# Fitting a minibinder to a DUF4365 domain-containing protein

The site on this target, a DUF4365 domain-containing protein, poses a mixed chemical problem. Its strands present hydrophobic side chains and polar backbone groups, with acidic residues and lysines nearby. A binder has to cover the greasy surface without stranding polar groups away from water.

Target sequence: MSTTSATQTLSSTQKGVIGENLLVNAVMKASKGQLSPFKPVADDDGIDVLFFNKETGTSVAIQLKCRTNTDGGGNTTQFDIRKATYNEERQAFVVAALLNENMHGFDCLWFIPMKEVKRIGNKKTDKYVLTPSKIEGSADKYREFRCENHDELAKRIIGECK

Starting minibinder, 81 residues: SDKDILKKPYLYYIDDENDMIAFARALVKKFETKEEAEEFMEARKKTFEKMVKEGKLLEKALKLVEKLFEKYKEVVREKFQ

Computed backbone of the complex, before any changes:
Amino acid sequence: MSTTSATQTLSSTQKGVIGENLLVNAVMKASKGQLSPFKPVADDDGIDVLFFNKETGTSVAIQLKCRTNTDGGGNTTQFDIRKATYNEERQAFVVAALLNENMHGFDCLWFIPMKEVKRIGNKKTDKYVLTPSKIEGSADKYREFRCENHDELAKRIIGECK
Amino acid sequence: SDKDILKKPYLYYIDDENDMIAFARALVKKFETKEEAEEFMEARKKTFEKMVKEGKLLEKALKLVEKLFEKYKEVVREKFQ
């Protein structure tokens, strides 16, 4: 009889896979197949997915930071961007995401150009720390990157891949 | 700068020939000569061969790599006749 909260707890790796699949599905659907997802063979630069525009030959590279939206954490959340894999000159984006509790979608989404991370992040020795508010409409420095839902996120990704 | 993101080794997320051809065409556009495109292809082959030796590629992934190289060869021939 151990069917309580422990059996519903996923590892951070498993949550990352769920978030990646949700992102990929949203972008494929919103682009009506125009954007094709590619998985990098090596993860030495933190890129999790490349979306490739079959019509234009352009692409958008994504580093996904995915967490669960837990009810005990207050009004803010945290995402860490390691300096070891950070390159502000890269044409890449961070998708910071909070999965909802049932993991059918996202409660919070931010679409952040990699070059903005240095400006808006709190600098630490080995990382930049992003601390966005979970409250919709908050006047924090992450507001302009916030997406209402995964459809809006997909539209922004498509817009960067022209 | 990392302006040549397409030159990184990828596995296709979806086994789709049209995706492979479109990707190959965009990649070949990065090269001005046939020699550059062929040198890139040889370097990429060595990268994947190393990954196979290290056990980092599954047998199923080899099939996708083979498809990619065949489409790349076709595109190189078309561009540089």

All structures and outcomes here were computed, so statements about binding describe the predicted quality of an interface and rest on no experiment. Each round made two replacements in the current lead, the best design up to that point. Replacements always refer to the binder, and target residues are identified as such.

## Round 1: Ile5Val and Tyr13Phe

Ile5Val with Tyr13Phe was predicted to be deleterious. Both positions lay in loops, Ile5 against target Leu50 and Ala61, and Tyr13 against target Val24, Pro37, Phe38 and Lys39. The variant could not be placed reliably, leaving it unclear whether the shorter side chain or the missing hydroxyl mattered.

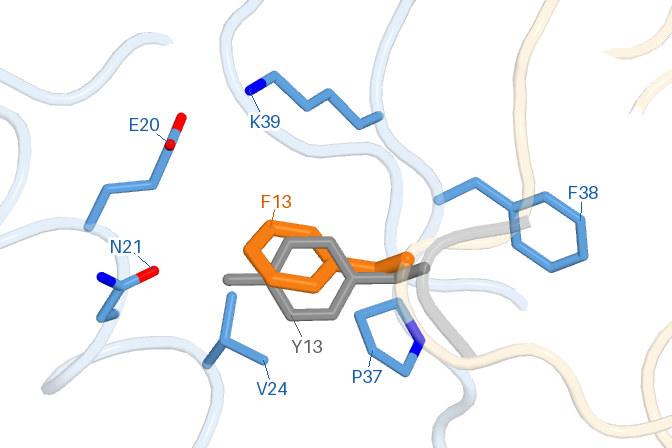
Tyr13Phe near target Glu20, Val24 and Pro37, with the old side chain gray, the new one orange and target residues blue. Only one of the repeated predictions is pictured each time, with dashes for its possible hydrogen bonds; the discussion ignores those that don't recur across predictions.

## Round 2: Asp2Arg and Phe23Tyr

Computed binding went down with Asp2Arg and Phe23Tyr. Loop residue Asp2 had no stable partner, while Phe23, in the first helix, rested on target Phe38 and Phe52. A hydroxyl may be costly to bury among those rings, but no dependable model of the complex emerged.

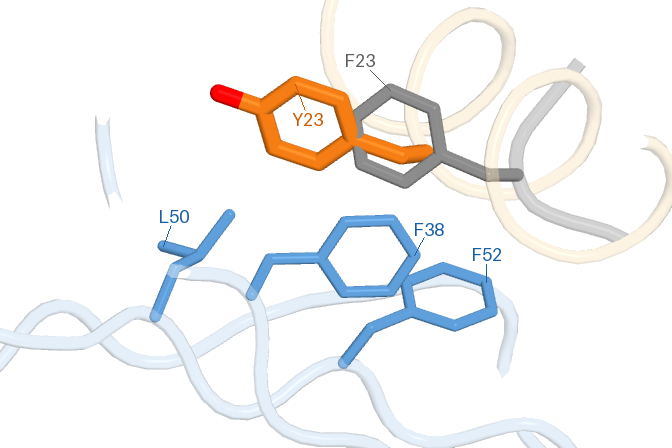
Phe23Tyr beside target Phe38, Leu50 and Phe52.

## Round 3: Leu11Glu and Ala26Glu

Leu11Glu and Ala26Glu were expected to reduce affinity, so the starting design remained the current lead. Strand residue Leu11 had paired its backbone with target Lys39 and touched target Val41, while Ala26, in the first helix, met target Phe52. The variant's placement was uncertain, but carboxylates plausibly suited these nonpolar neighbours poorly.

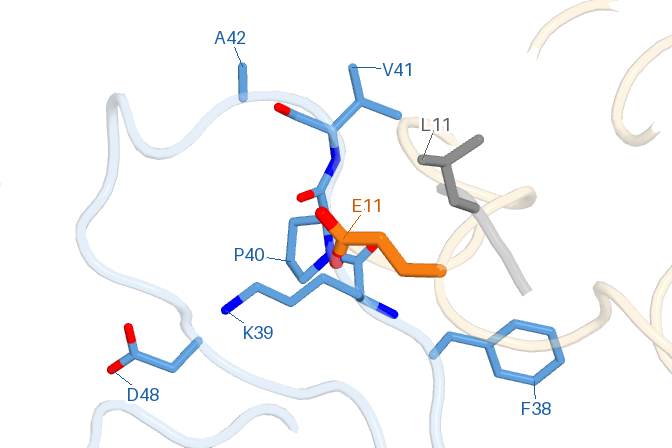
Leu11Glu overlaid on the earlier pose, near target Lys39 and Val41.

## Round 4: Asp2Pro and Ile14Asn

With Asp2Pro and Ile14Asn, computed binding went up sharply, and the variant became the current lead. Loop residue Ile14 had leaned on target Met28. Asn14 instead hydrogen-bonded to target Ser36 and the backbone of target Pro37, and touched target Phe38. The binder shifted, and Leu11 took over from Pro9 in pairing with the backbone of target Val41.

An amide can both donate and accept hydrogen bonds, making Asn14 a plausible contributor. Position 2 had no lasting contact before or after, though proline may have helped by stiffening its loop.

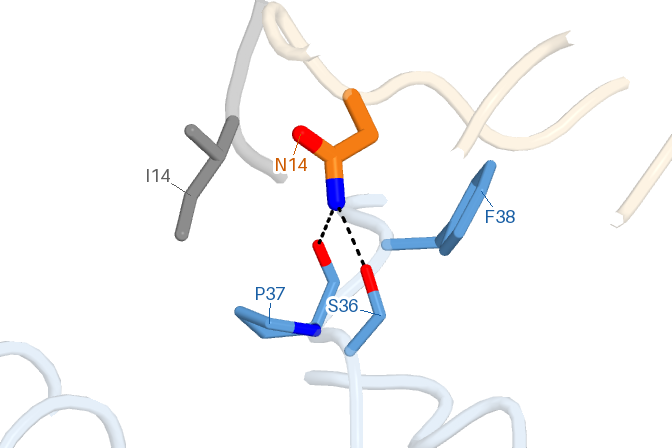
Ile14Asn near target Ser36, Pro37 and Phe38, with the old binder overlaid on the new pose.

## Round 5: Leu11Phe and Ala26Met

The variant carrying Leu11Phe and Ala26Met was expected to be a much weaker binder. Met26 kept alanine's contacts with target Phe52 and Gly57, while position 11 switched backbone partners from target Val41 to Lys39. As the binder moved, its Tyr12 lost contact with target Lys39 and Pro40 and its hydrogen bond to target Asp44. Added bulk may have driven the rearrangement.

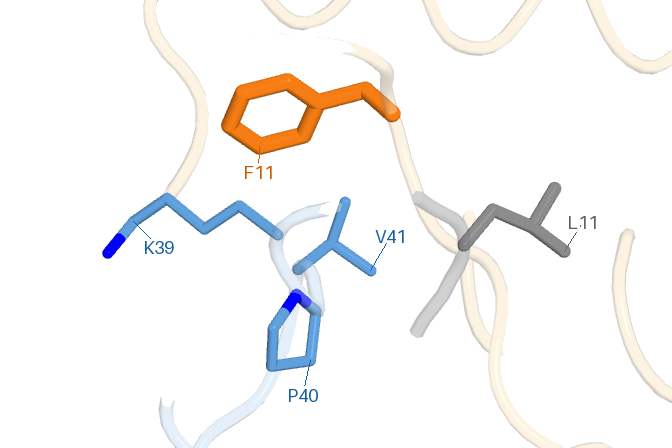
Leu11Phe near target Lys39, Pro40 and Val41, with the old binder overlaid on the new pose.

## Round 6: Phe23Leu and Val65Tyr

Phe23Leu and Val65Tyr lowered computed binding. Leu23 still met target Phe38 and Phe52 but no longer reached target Leu50. In the third helix, Tyr65 lost valine's contact with target Val41, and binder Phe48 also let go of that residue. New packing by Ile5 and Ala22 apparently did not compensate.

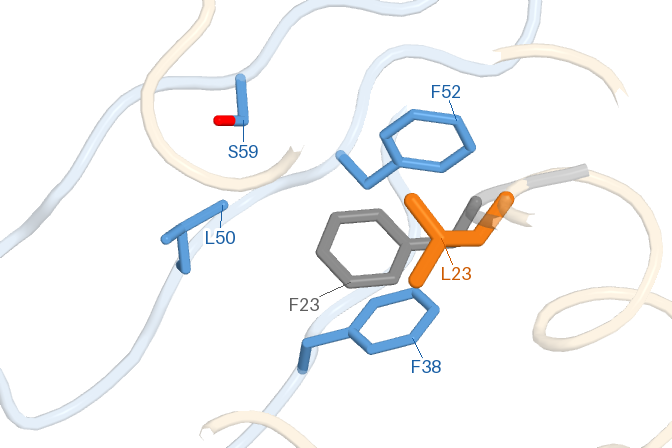
Phe23Leu among target Phe38, Leu50 and Phe52.

## Round 7: Leu11Ile and Asp19Phe

Leu11Ile with Asp19Phe was predicted to be strongly deleterious. Asp19, in the first helix, had formed a hydrogen bond with target Ser36 and a salt bridge with target Lys54, and a phenyl ring can make neither. With no trustworthy bound structure, the fate of the backbone pairing at position 11 was unknown.

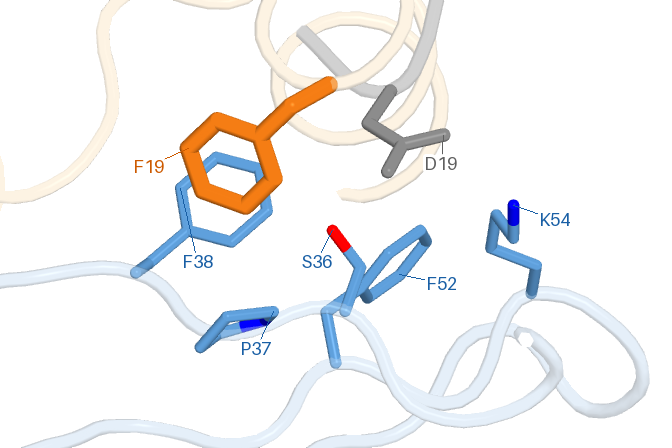
Asp19Phe overlaid on the earlier pose, near target Ser36 and Lys54.

## Round 8: Tyr10Trp and Asn14Asp

Computed binding fell steeply with Tyr10Trp and Asn14Asp. Strand residue Tyr10 had lain against target Asp44, where tryptophan would need more room. Aspartate at position 14 would lack the donor that asparagine offered the backbone of target Pro37. Both explanations remained inferences, since the variant found no convincing orientation.

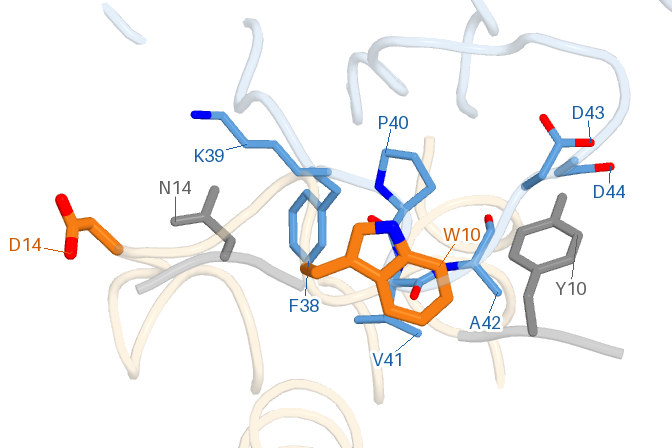
Asn14Asp and Tyr10Trp overlaid on the earlier pose, along target Phe38 to Asp44.

## Round 9: Leu11Ile and Ala26Ile

Leu11Ile and Ala26Ile were expected to reduce affinity greatly. Leu11 had paired with target Val41, and Ala26 had sat against target Phe52 and Gly57. Isoleucine is bulkier than alanine and less suited to a helix, which may have mattered, but the modelled complex was too uncertain to tell.

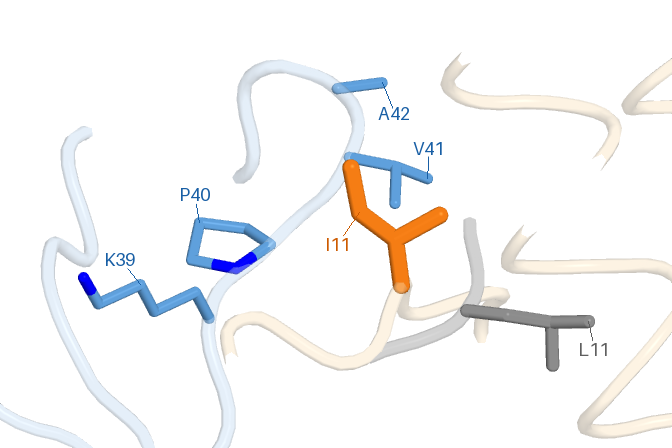
Leu11Ile overlaid on the earlier pose, beside target Lys39 to Ala42.

## Round 10: Tyr10Met and Tyr12Pro

Tyr10Met with Tyr12Pro was predicted to be beneficial, and both strand replacements joined the current lead. Position 10 left target Asp44 for target Phe38, Pro40 and Leu50, a patch suited to flexible, nonpolar methionine. Pro12 kept only the contact with target Phe38 out of tyrosine's broader set.

The binder shifted, pairing the backbones of Pro9 and Leu11 with target Val41 and Lys39, respectively. This arrangement seemingly outweighed the losses, which included the hydrogen bond from Asn14 to target Ser36.

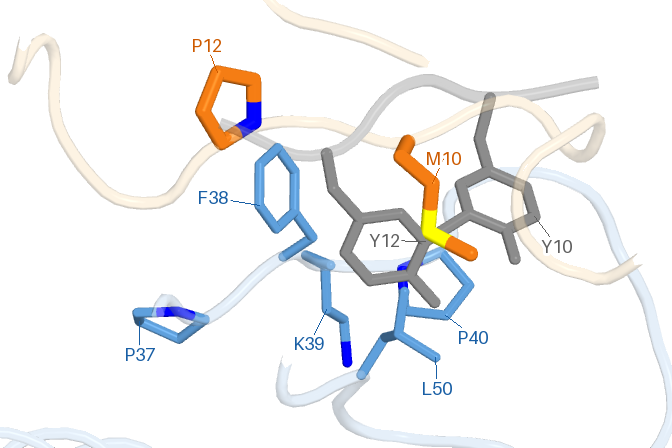
Tyr12Pro and Tyr10Met near target Phe38, Pro40 and Leu50, with the old binder overlaid on the new pose.

## Round 11: Tyr13Ile and Ala26Leu

Tyr13Ile and Ala26Leu were expected to give a far weaker binder. Ile13 retained backbone pairing with target Pro37 but lost tyrosine's hydrogen bond to target Glu20 and its packing against target Lys39. Leu26, like alanine, touched target Phe52. The contacts thus pointed toward position 13, without clearing position 26.

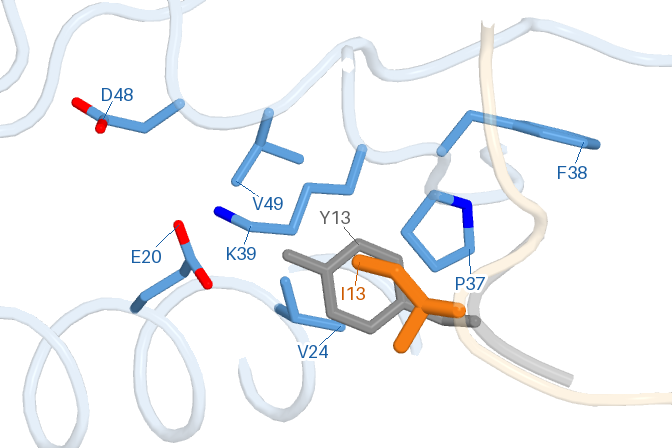
Tyr13Ile among target Glu20, Val24, Pro37 and Lys39.

## Round 12: Leu6Pro and Leu11Arg

Computed binding dropped with Leu6Pro and Leu11Arg. Loop residue Pro6 settled on target Leu50, which leucine had only grazed, while Ile5 moved from there to target Phe52. Arg11 kept its backbone bond and added packing against target Lys39 and Val41. These contacts did not readily explain the decline.

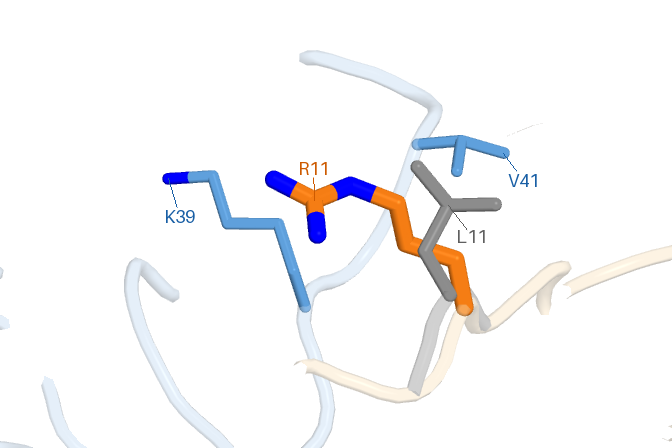
Leu11Arg beside target Lys39 and Val41.

## Round 13: Lys8Gln and Leu11Asp

Lys8Gln with Leu11Asp was predicted to be highly deleterious. Glutamine removed a positive loop charge near target Arg90, which in principle should ease repulsion. Aspartate, however, is a poor strand former and may have upset pairing with target Lys39. No reliable complex was available to check either idea.

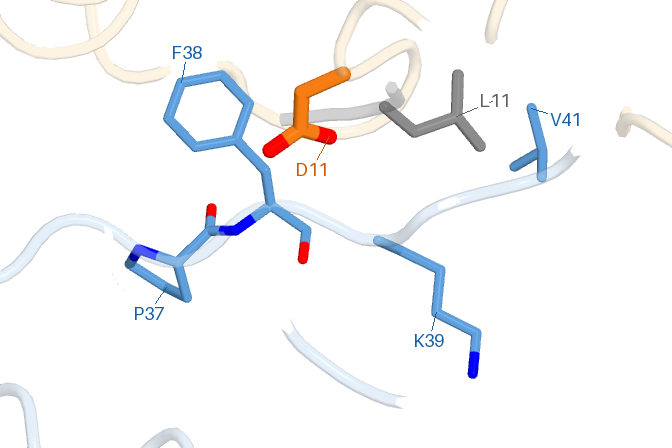
Leu11Asp overlaid on the earlier pose, near target Lys39 and Val41.

## Round 14: Met10Ala and Pro12Asp

Met10Ala and Pro12Asp sent computed binding far down. Alanine could hardly match methionine's reach across target Phe38, Pro40 and Leu50, and aspartate put a charge where proline had met target Phe38. Poorer hydrophobic coverage was a likely cause, although the variant's position stayed unresolved.

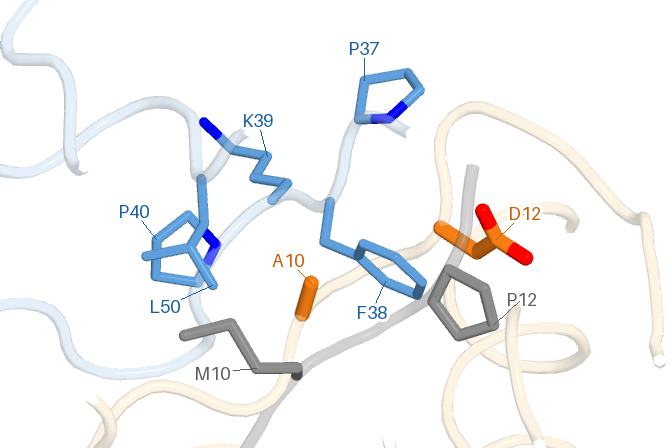
Met10Ala and Pro12Asp near target Phe38, Pro40 and Leu50.

## Round 15: Leu11Val and Asn18Trp

Leu11Val and Asn18Trp were expected to enhance affinity, and both entered the current lead. Val11, a good strand former, kept the backbone bond to target Lys39 and added contact with target Val41. In the first helix, Trp18 lay against target Lys54, which asparagine had only brushed, while Asp19 gave up packing there but kept its salt bridge. An indole suits lysine's long, charged side chain, so either replacement could have helped.

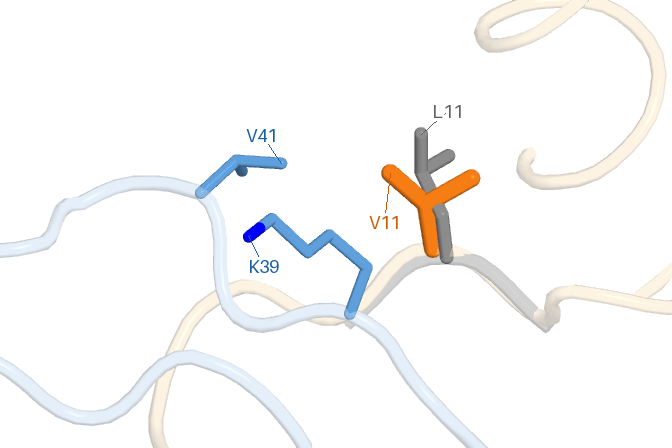
Leu11Val beside target Lys39 and Val41.

## What this target wants from a binder

The best design came from round 15 and was expected to be a much stronger binder than the start. It carried Asp2Pro, Tyr10Met, Leu11Val, Tyr12Pro, Ile14Asn and Asn18Trp, and its interface was modelled with confidence.

Final sequence: SPKDILKKPMVPYNDDEWDMIAFARALVKKFETKEEAEEFMEARKKTFEKMVKEGKLLEKALKLVEKLFEKYKEVVREKFQ

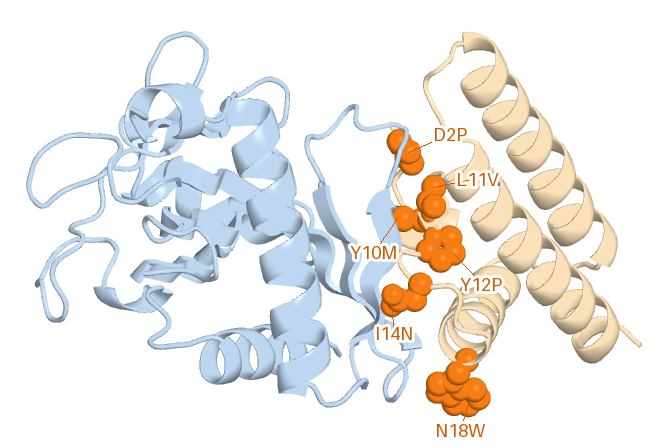
The final complex, with the target pale blue, the binder pale orange and side chains that differ from the start as orange spheres.

The predictions favored backbone pairing of binder positions 9, 11 and 13 with target Val41, Lys39 and Pro37. Along that stretch, they favored nonpolar Met10 and Pro12 over target Phe38, compact Val11, and a tyrosine at 13 able to reach target Glu20. Asn14 arrived with a large gain, though its contacts did not persist in the final model.

In the first helix, the preferred set was aromatic Trp18 and acidic Asp19 at target Lys54, Phe23 against target Phe38 and Phe52, and small Ala26. From the second helix, Phe48 and Met51 covered target Val41.

The predictions disfavored variants with acidic residues at 11, 12 or 14, substitutes for Tyr13, Asp19 or Phe23, or any larger residue tried at 26. Variants with isoleucine, phenylalanine or arginine at 11 also fared worse. Because replacements always came in pairs, each single-position preference remains an inference.